Engineer: The most distinctive feature of this site is a tryptophan in a target loop, a broad aromatic surface for a binder to cover. The target is a YdhG-like domain-containing protein from a Clostridiales bacterium, and its sequence, possibly one domain of the whole, is: MEEKKKLETIDEYIAEYPAELQVKMQELREFIKKCAPEATERISWGMPTFYIQGNLVHFAMNKGYIGLYPGESGVSVFIDDLADYTTTKGSIHLPLNKSMPYDLIKRIVEYRVDENKKIAQERLEKKKNKKK
The binder is a minibinder of 73 residues, and the starting design is: SEDRLKRLKKKADKLMKIVKKLYKEAEDNRTIEEVHRYSILVKKHDEIMKNGDDEDEVEQLIIHLDDFIYVLQ

Backbone model:
Amino acid sequence: MEEKKKLETIDEYIAEYPAELQVKMQELREFIKKCAPEATERISWGMPTFYIQGNLVHFAMNKGYIGLYPGESGVSVFIDDLADYTTTKGSIHLPLNKSMPYDLIKRIVEYRVDENKKIAQERLEKKKNKKK
Amino acid sequence: SEDRLKRLKKKADKLMKIVKKLYKEAEDNRTIEEVHRYSILVKKHDEIMKNGDDEDEVEQLIIHLDDFIYVLQ
Repeated sequence: MEEKKKLETIDEYIAEYPAELQVKMQELREFIKKCAPEATERISWGMPTFYIQGNLVHFAMNKGYIGLYPGESGVSVFIDDLADYTTTKGSIHLPLNKSMPYDLIKRIVEYRVDENKKIAQERLEKKKNKKK
Repeated sequence: SEDRLKRLKKKADKLMKIVKKLYKEAEDNRTIEEVHRYSILVKKHDEIMKNGDDEDEVEQLIIHLDDFIYVLQ
């Protein structure tokens, strides 16, 4: 209300919510962790964030939905599969009154893992070529 | 590079102005999540405009501002 809490962990973020929402967020968190076991957890942009060679995906609670932020490509590549969801260029709005599309979330997260690894390798190769 | 960074910053400025206008139009009815998110985006925008040199970070700001414009409508 008057003072902003500095939330430093996903545990701290989730703890601010009622129990039923904590359960939903923990379920999503554990699922993403299974999809990307090499990713680390942090808070970025004020949101729970998974990181592997760059930001992988954020999620955040909103009134009536969880926002999933898998990067622009995580939305655009899967846009046909997301027809029943509200999307923006970099977000997918997952209503709390619908079951979570975990099969689709898995595909998106795995795509983003592969993309981050590919980009990181390409940047490393460019650095080597400039030093030759 | 420098030219692209400048274009991205100009786009972020434009979107931030839209966010500020929309946010203020219904300020009394904002959810706690919207208030918090607005605070984060204003802070990030100020930091990026002052000292930002990372194109990826500016692109992330643009994506978050674009989403927030949708949320505020």
How does it meet that tryptophan?

Analyst: The tryptophan is the target's W45. The binder's I40, L41 and K44 on helix 2 and Q60, L61 and H64 on helix 3 all lie against it. Further along helix 3, D67 hydrogen-bonds to the target's Y69, T88, S91 and H93, Y70 rests on T86, T88 and H93, and D56 forms a salt bridge with R123. The structures and the binding outcomes we discuss are all computed; no experiment has tested any of them. The starting design is the first reference.

Engineer: Start with R37T. R37, on helix 2 of the binder, hydrogen-bonds to the target's Y69 and lies against its ring. What happens with threonine there?

Analyst: This design is predicted to bind more weakly, so the starting design remains the reference. T37 makes no steady contact with the target. Threonine is much shorter than arginine and uncharged, so the likely reason is the loss of the interaction with Y69.

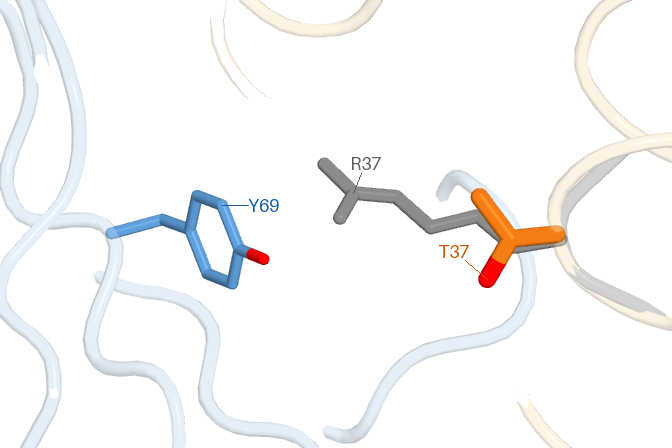
R37T on the binder in close-up, with the target's Y69 in blue, the old side chain in gray and the new one in orange. Only one of the repeated predictions is pictured each time, with dashes for its possible hydrogen bonds; the text counts only contacts that most of the models share.

Engineer: Next, E33D, also on helix 2. E33 only grazes the target's Y17, M61 and N62, and aspartate keeps its negative charge on a shorter side chain.

Analyst: It is expected to be a weaker binder, and the reference stands. Yet D33 hydrogen-bonds to Y17 and sits against it, which looks like a gain. The contacts don't explain the result.

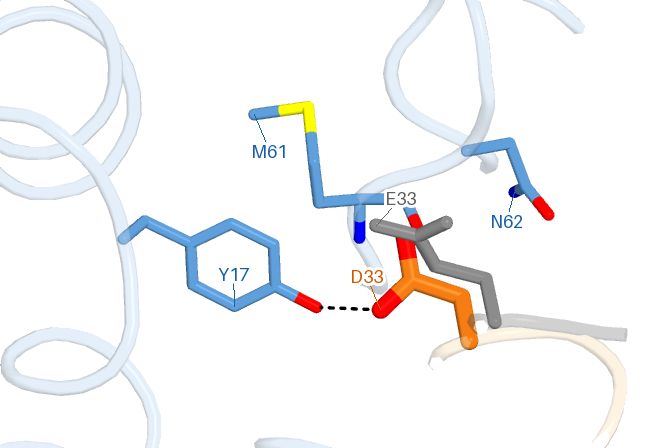
E33D on the binder, shown with the target's Y17, M61 and N62.

Engineer: What about E57F on helix 3? E57 is at the margin of W45, with only light contact, and phenylalanine would offer an aromatic ring.

Analyst: The prediction is essentially level with the reference, so the substitution isn't carried forward. F57 does settle against W45, while R37 reaches M47 and Q60 gains a hydrogen bond to N55. Perhaps W45 is already well enough covered that another ring at this edge adds little.

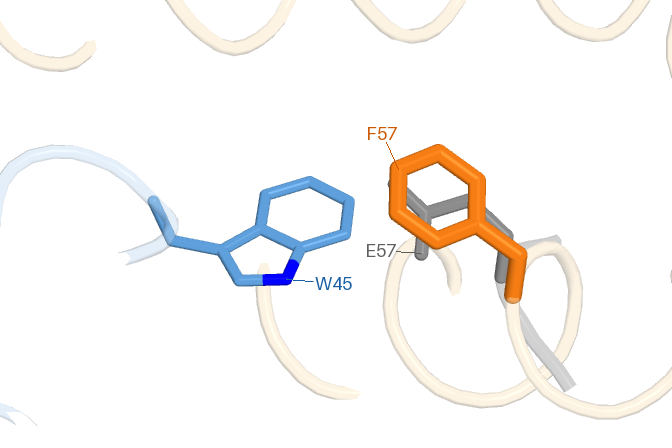
E57F on the binder, shown with the target's W45.

Engineer: Back to position 33, with E33L. The same glutamate, lightly touching Y17, M61 and N62, becomes a greasy side chain.

Analyst: This one is predicted to bind more weakly than the reference, which is unchanged. L33 lies against Y17, and Q60 picks up a hydrogen bond to H58. On the other side, R37 no longer rests on Y69, and D67 loses its contact with T88, hydrogen bond included. Those losses may outweigh the new hydrophobic contact.

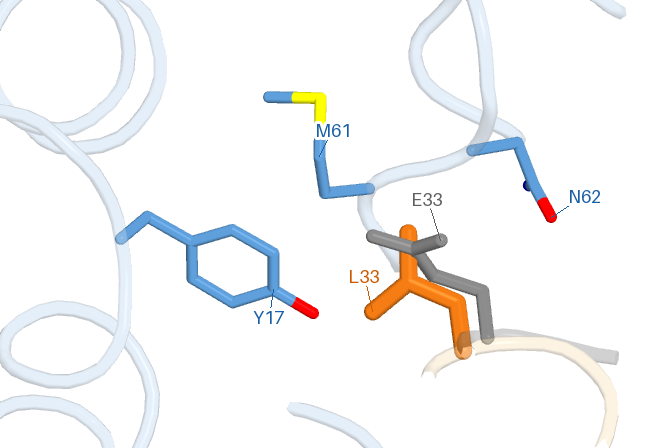
E33L on the binder, shown with the target's Y17, M61 and N62.

Engineer: Y70G removes a whole side chain near the end of helix 3. Y70 covers the target's T86, T88 and H93. How does the design fare without it?

Analyst: It is expected to be a much weaker binder, and the reference holds. G70 has no steady contact with the target, and the neighboring D67 loses its hydrogen bond to H93. Glycine has no side chain to replace the tyrosine's ring, which probably accounts for much of the drop.

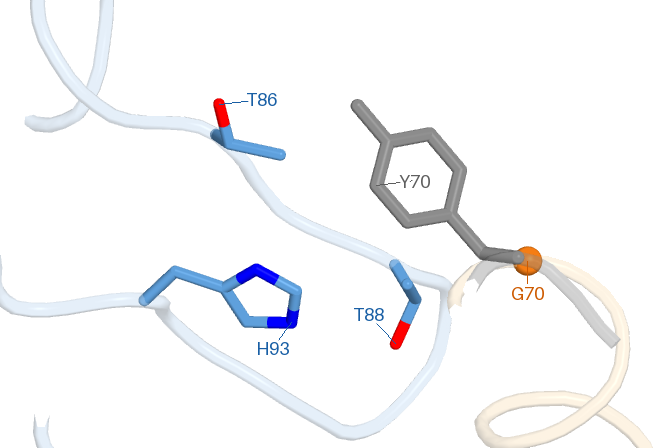
Y70G on the binder, shown with the target's T86, T88 and H93.

Engineer: Then D67Y, one turn earlier on the same helix. D67 hydrogen-bonds to Y69, T88, S91 and H93, so this swaps a small acid for a large aromatic.

Analyst: The design is predicted to bind far more weakly, and the reference is kept. The predicted complex is too uncertain for any new contacts to be read from it. A plausible cause is that tyrosine is too bulky for the space aspartate occupies and lacks its negative charge.

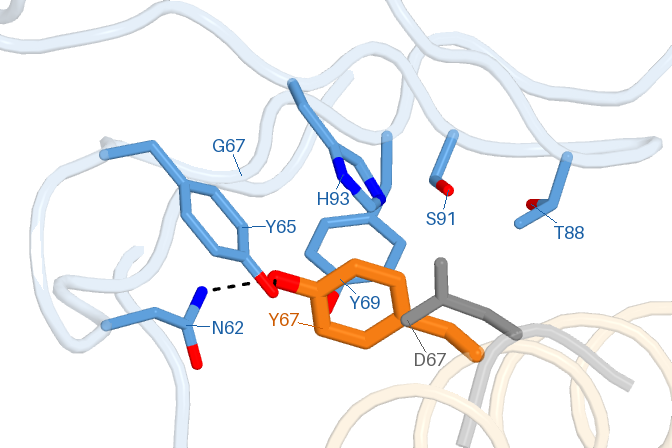
D67Y on the binder, shown with the target's Y69, T88, S91 and H93 among the nearby residues.

Engineer: L61V is far subtler. L61 is one of the helix 3 residues lying against W45, and valine is slightly smaller. Does that matter?

Analyst: Apparently so: it is expected to be a weaker binder, and the starting design is still the reference. V61 keeps contact with W45, but a smaller side chain offers less hydrophobic surface, which may be the cost. Elsewhere R37 comes away from Y69, and E59 forms a salt bridge with the target's K89 while sitting near the like-charged E72.

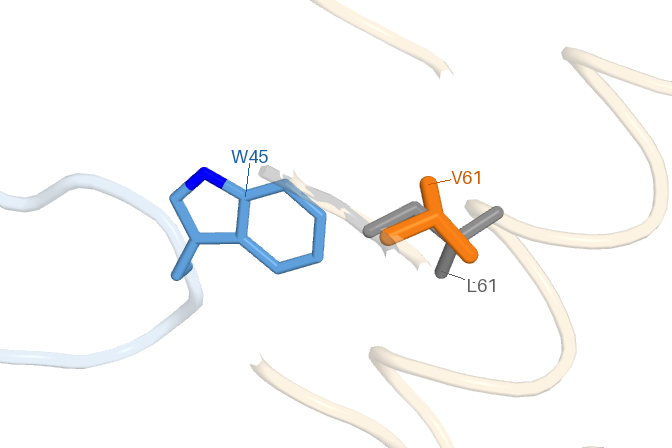
L61V on the binder, shown with the target's W45.

Engineer: Position 33 again, now E33S. The glutamate's light contacts with Y17, M61 and N62 give way to a small, neutral, polar side chain.

Analyst: There is no real difference in predicted binding, so the reference remains. S33 hydrogen-bonds to the target's Y13 and Y17. Around it, H36 reaches L7, R37 moves from Y69 to M47, V71 meets N62, and D67 loses some contact with T88. Serine can still serve the tyrosines as a polar partner, which may be why little is lost.

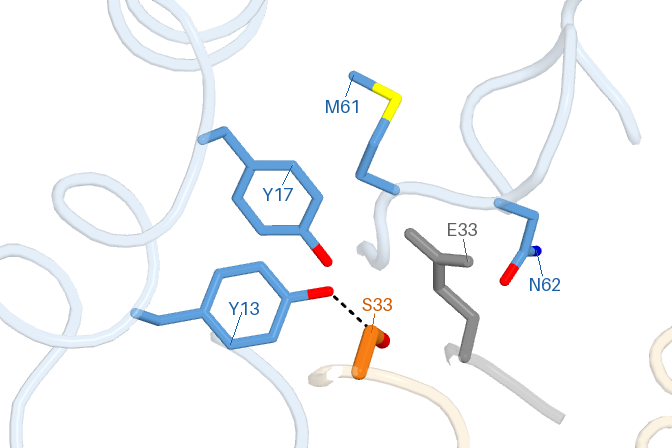
E33S on the binder, shown with the target's Y13, Y17, M61 and N62.

Engineer: R37Y revisits the arginine that hydrogen-bonds to Y69. Can an aromatic side chain replace it?

Analyst: Not according to the prediction, which has this design binding more weakly than the unchanged reference. Y37 lies against M47 instead of Y69. As with threonine, the arginine's contact with Y69 is gone, and the new hydrophobic contact doesn't seem to make up for it.

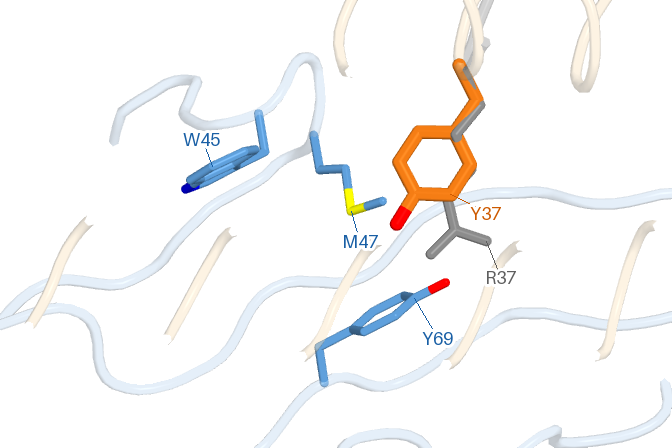
R37Y on the binder, shown with the target's W45, M47 and Y69.

Engineer: D67G asks about the same aspartate from the other direction, stripping away the side chain that bonds to Y69, T88, S91 and H93.

Analyst: It is predicted to bind much more weakly, so the reference doesn't move. G67 has only a faint contact with T88. E33 gains a hydrogen bond to Y13 and R37 shifts from Y69 to M47, but neither appears to compensate. With no side chain, glycine cannot supply the aspartate's hydrogen bonds, the likeliest reason for the fall.

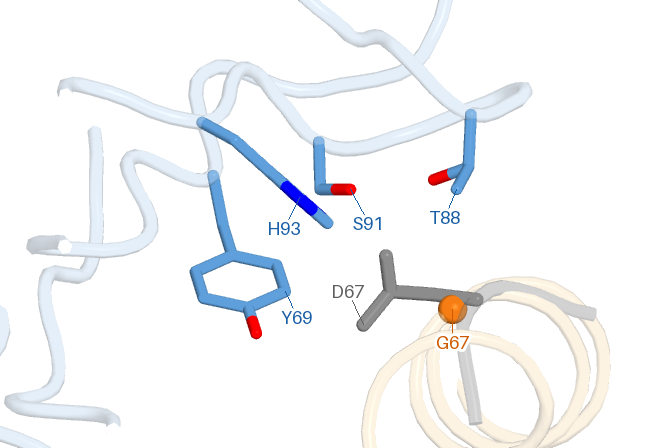
D67G on the binder, shown with the target's Y69, T88, S91 and H93.

Engineer: Now H64F, in the middle of helix 3. H64 sits against W45 and Y69, and phenylalanine trades a polar ring for a purely hydrophobic one.

Analyst: This design is expected to be a stronger binder and becomes the new reference. F64 keeps W45 and Y69 and adds M47 and H58, while E57 also comes to rest on W45. A nonpolar aromatic ring probably suits this largely aromatic patch better than histidine does.

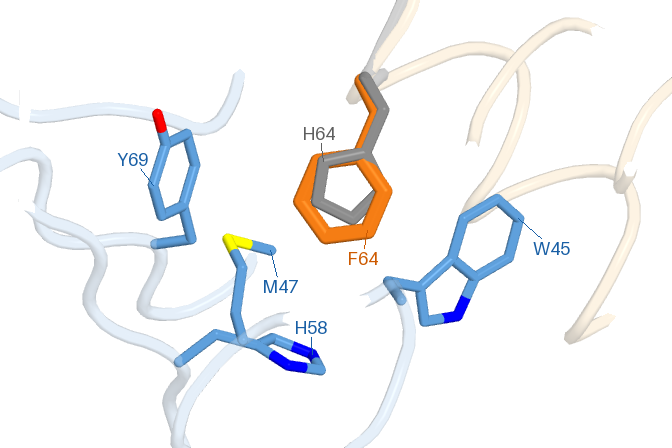
H64F on the binder, shown with the target's W45, M47, H58 and Y69.

Engineer: With F64 in place, take E33V. In this reference E33 lies against N62.

Analyst: It is predicted to bind more weakly, and the F64 design stays the reference. V33 gathers contacts with L7, Y13, E16 and Y17, but R37 loses its hydrogen bond to Y69 and T31 leaves K63. As with leucine, a hydrophobic side chain here gains contacts without a predicted benefit, perhaps because it gives up glutamate's polarity.

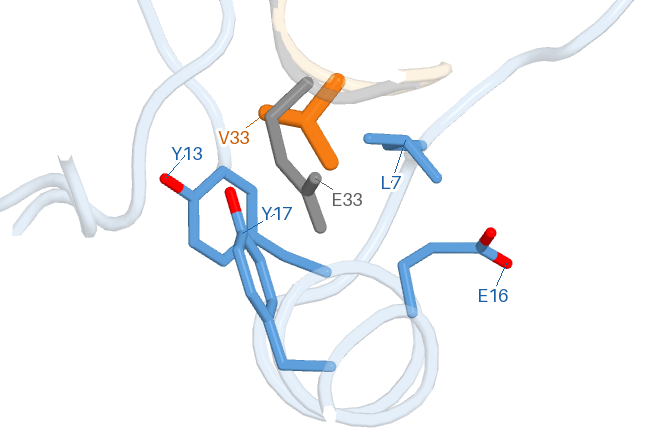
E33V on the binder, with the old binder laid onto the new pose and the target's L7, Y13, E16 and Y17 shown.

Engineer: Q60W is a big change in size. Q60, on helix 3, touches W45 and nothing else in this reference.

Analyst: The prediction is tighter binding, and this design, with F64 and W60 together, is the reference from here on. W60 covers W45, N55, H58, Y69 and G71. I63 also reaches G71, and the D66 side chain hydrogen-bonds to the backbone of K89. There are losses too: R37's hydrogen bond to Y69, T31's contact with K63 and I40's with G46. The large aromatic surface of tryptophan is the likely source of the gain.

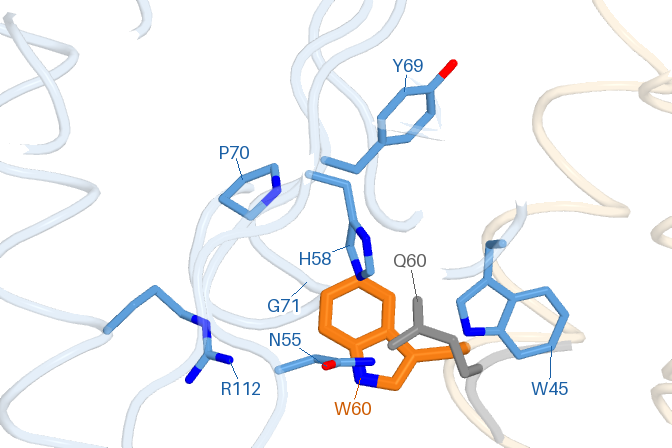
Q60W on the binder, shown with the target's W45, N55, H58, Y69 and G71 among the nearby residues.

Engineer: F64N puts a small polar side chain where F64 now spans W45, M47, H58 and Y69. Can W60 carry the patch without it?

Analyst: It seems not. The design is expected to be a much weaker binder, and the reference keeps F64. N64 touches only W45. Asparagine is smaller and polar, so the loss of hydrophobic contact is the probable cause.

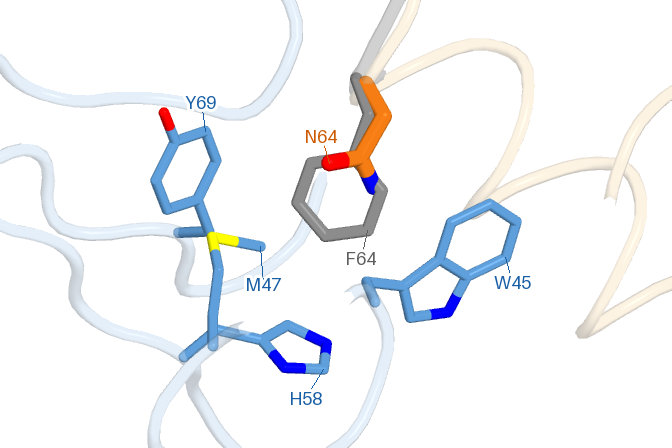
F64N on the binder, shown with the target's W45, M47, H58 and Y69.

Engineer: E34V is next, on helix 2. E34 has no steady contact with the target.

Analyst: Predicted binding is about the same, and the reference is retained. V34 makes no steady contact either, which fits a position that faces away from the interface's main interactions.

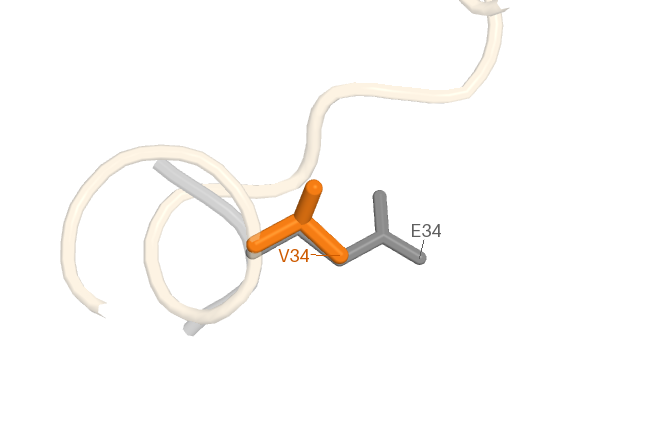
E34V on the binder, with no target residue close enough to be drawn.

Engineer: And R37F? In this reference R37 has only slight contact with N62 and Y69.

Analyst: Again the design comes out roughly equal, so the reference is unchanged. F37 lies against M47. Unlike in the starting design, R37 has no hydrogen bond to Y69 to lose here, which may be why this replacement costs little.

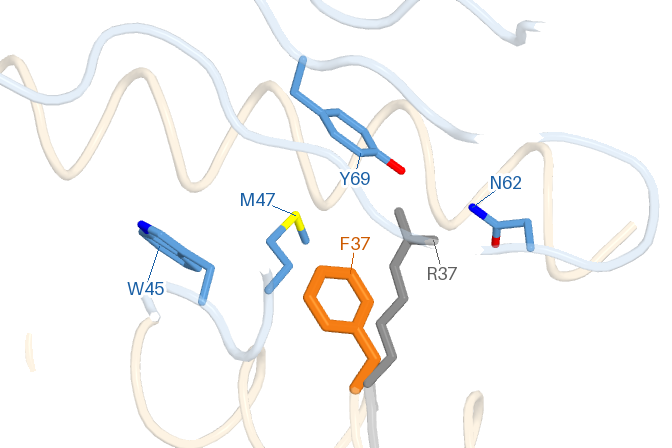
R37F on the binder, shown with the target's W45, M47, N62 and Y69.

Engineer: Last, K6R on helix 1, a swap of one positive charge for another at a residue with no steady target contact.

Analyst: No meaningful change is predicted, and the reference stands. R6 doesn't touch the target steadily either, and the charge is preserved, so a neutral result is unsurprising.

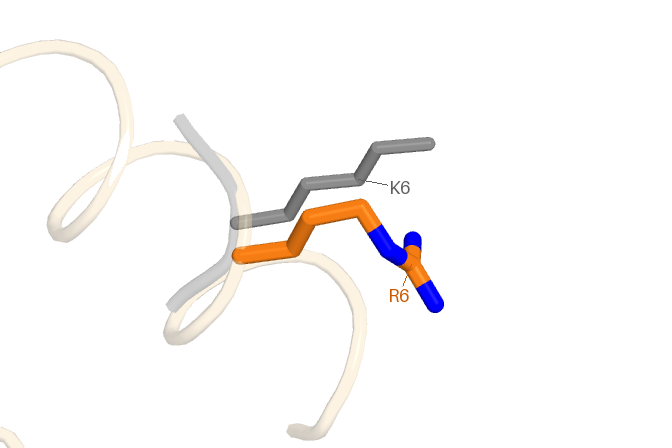
K6R on the binder, with no target residue close enough to be drawn.

Engineer: So which design is best overall, and how far has it come?

Analyst: It is the starting design with H64F/Q60W, predicted to bind far more tightly than the start: SEDRLKRLKKKADKLMKIVKKLYKEAEDNRTIEEVHRYSILVKKHDEIMKNGDDEDEVEWLIIFLDDFIYVLQ
Its predicted interface is confident. W60 and F64 cover the aromatic patch, D67 keeps its hydrogen bonds, and D56 keeps its salt bridge with R123.

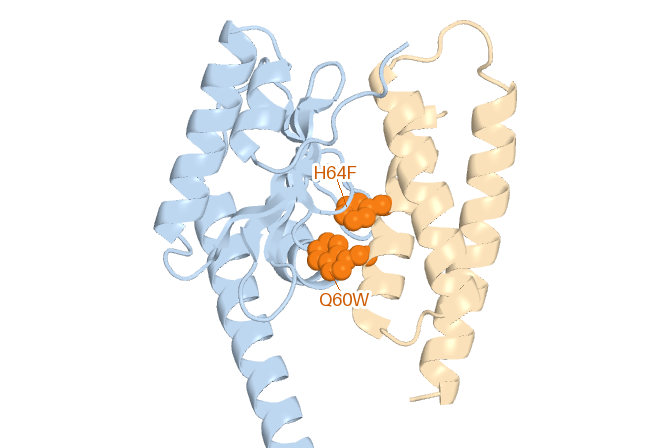
The whole final complex, with the target in pale blue, the binder in pale orange and the side chains that differ from the start as orange spheres.

Engineer: What does this target want from a binder?

Analyst: The predictions favor large, nonpolar aromatics at positions 60 and 64, where they cover W45, H58 and Y69; asparagine at 64 is strongly disfavored. Position 61 prefers leucine to the smaller valine. More contact with W45 isn't always a gain, though, since phenylalanine at 57 changes little.

Beside that patch, position 67 calls for a small acid that can hydrogen-bond to Y69, T88, S91 and H93. Both glycine and tyrosine fare very badly there. Position 70 needs a side chain, and tyrosine serves well against T86, T88 and H93; only glycine was tried in its place.

Helix 2 is less clear-cut. At 33, glutamate and serine come out level, while leucine and valine are worse, so a hydrophobic side chain is best avoided. Aspartate is also worse, so polarity alone isn't enough. At 37, arginine beats threonine and tyrosine in the starting design, but phenylalanine matches it once F64 and W60 are present. Whether that reflects the new surroundings or phenylalanine itself remains open.

Positions 6 and 34, away from the target, tolerate the substitutions tried. The predictions favor spending effort on the aromatic patch while leaving D67 and Y70 intact.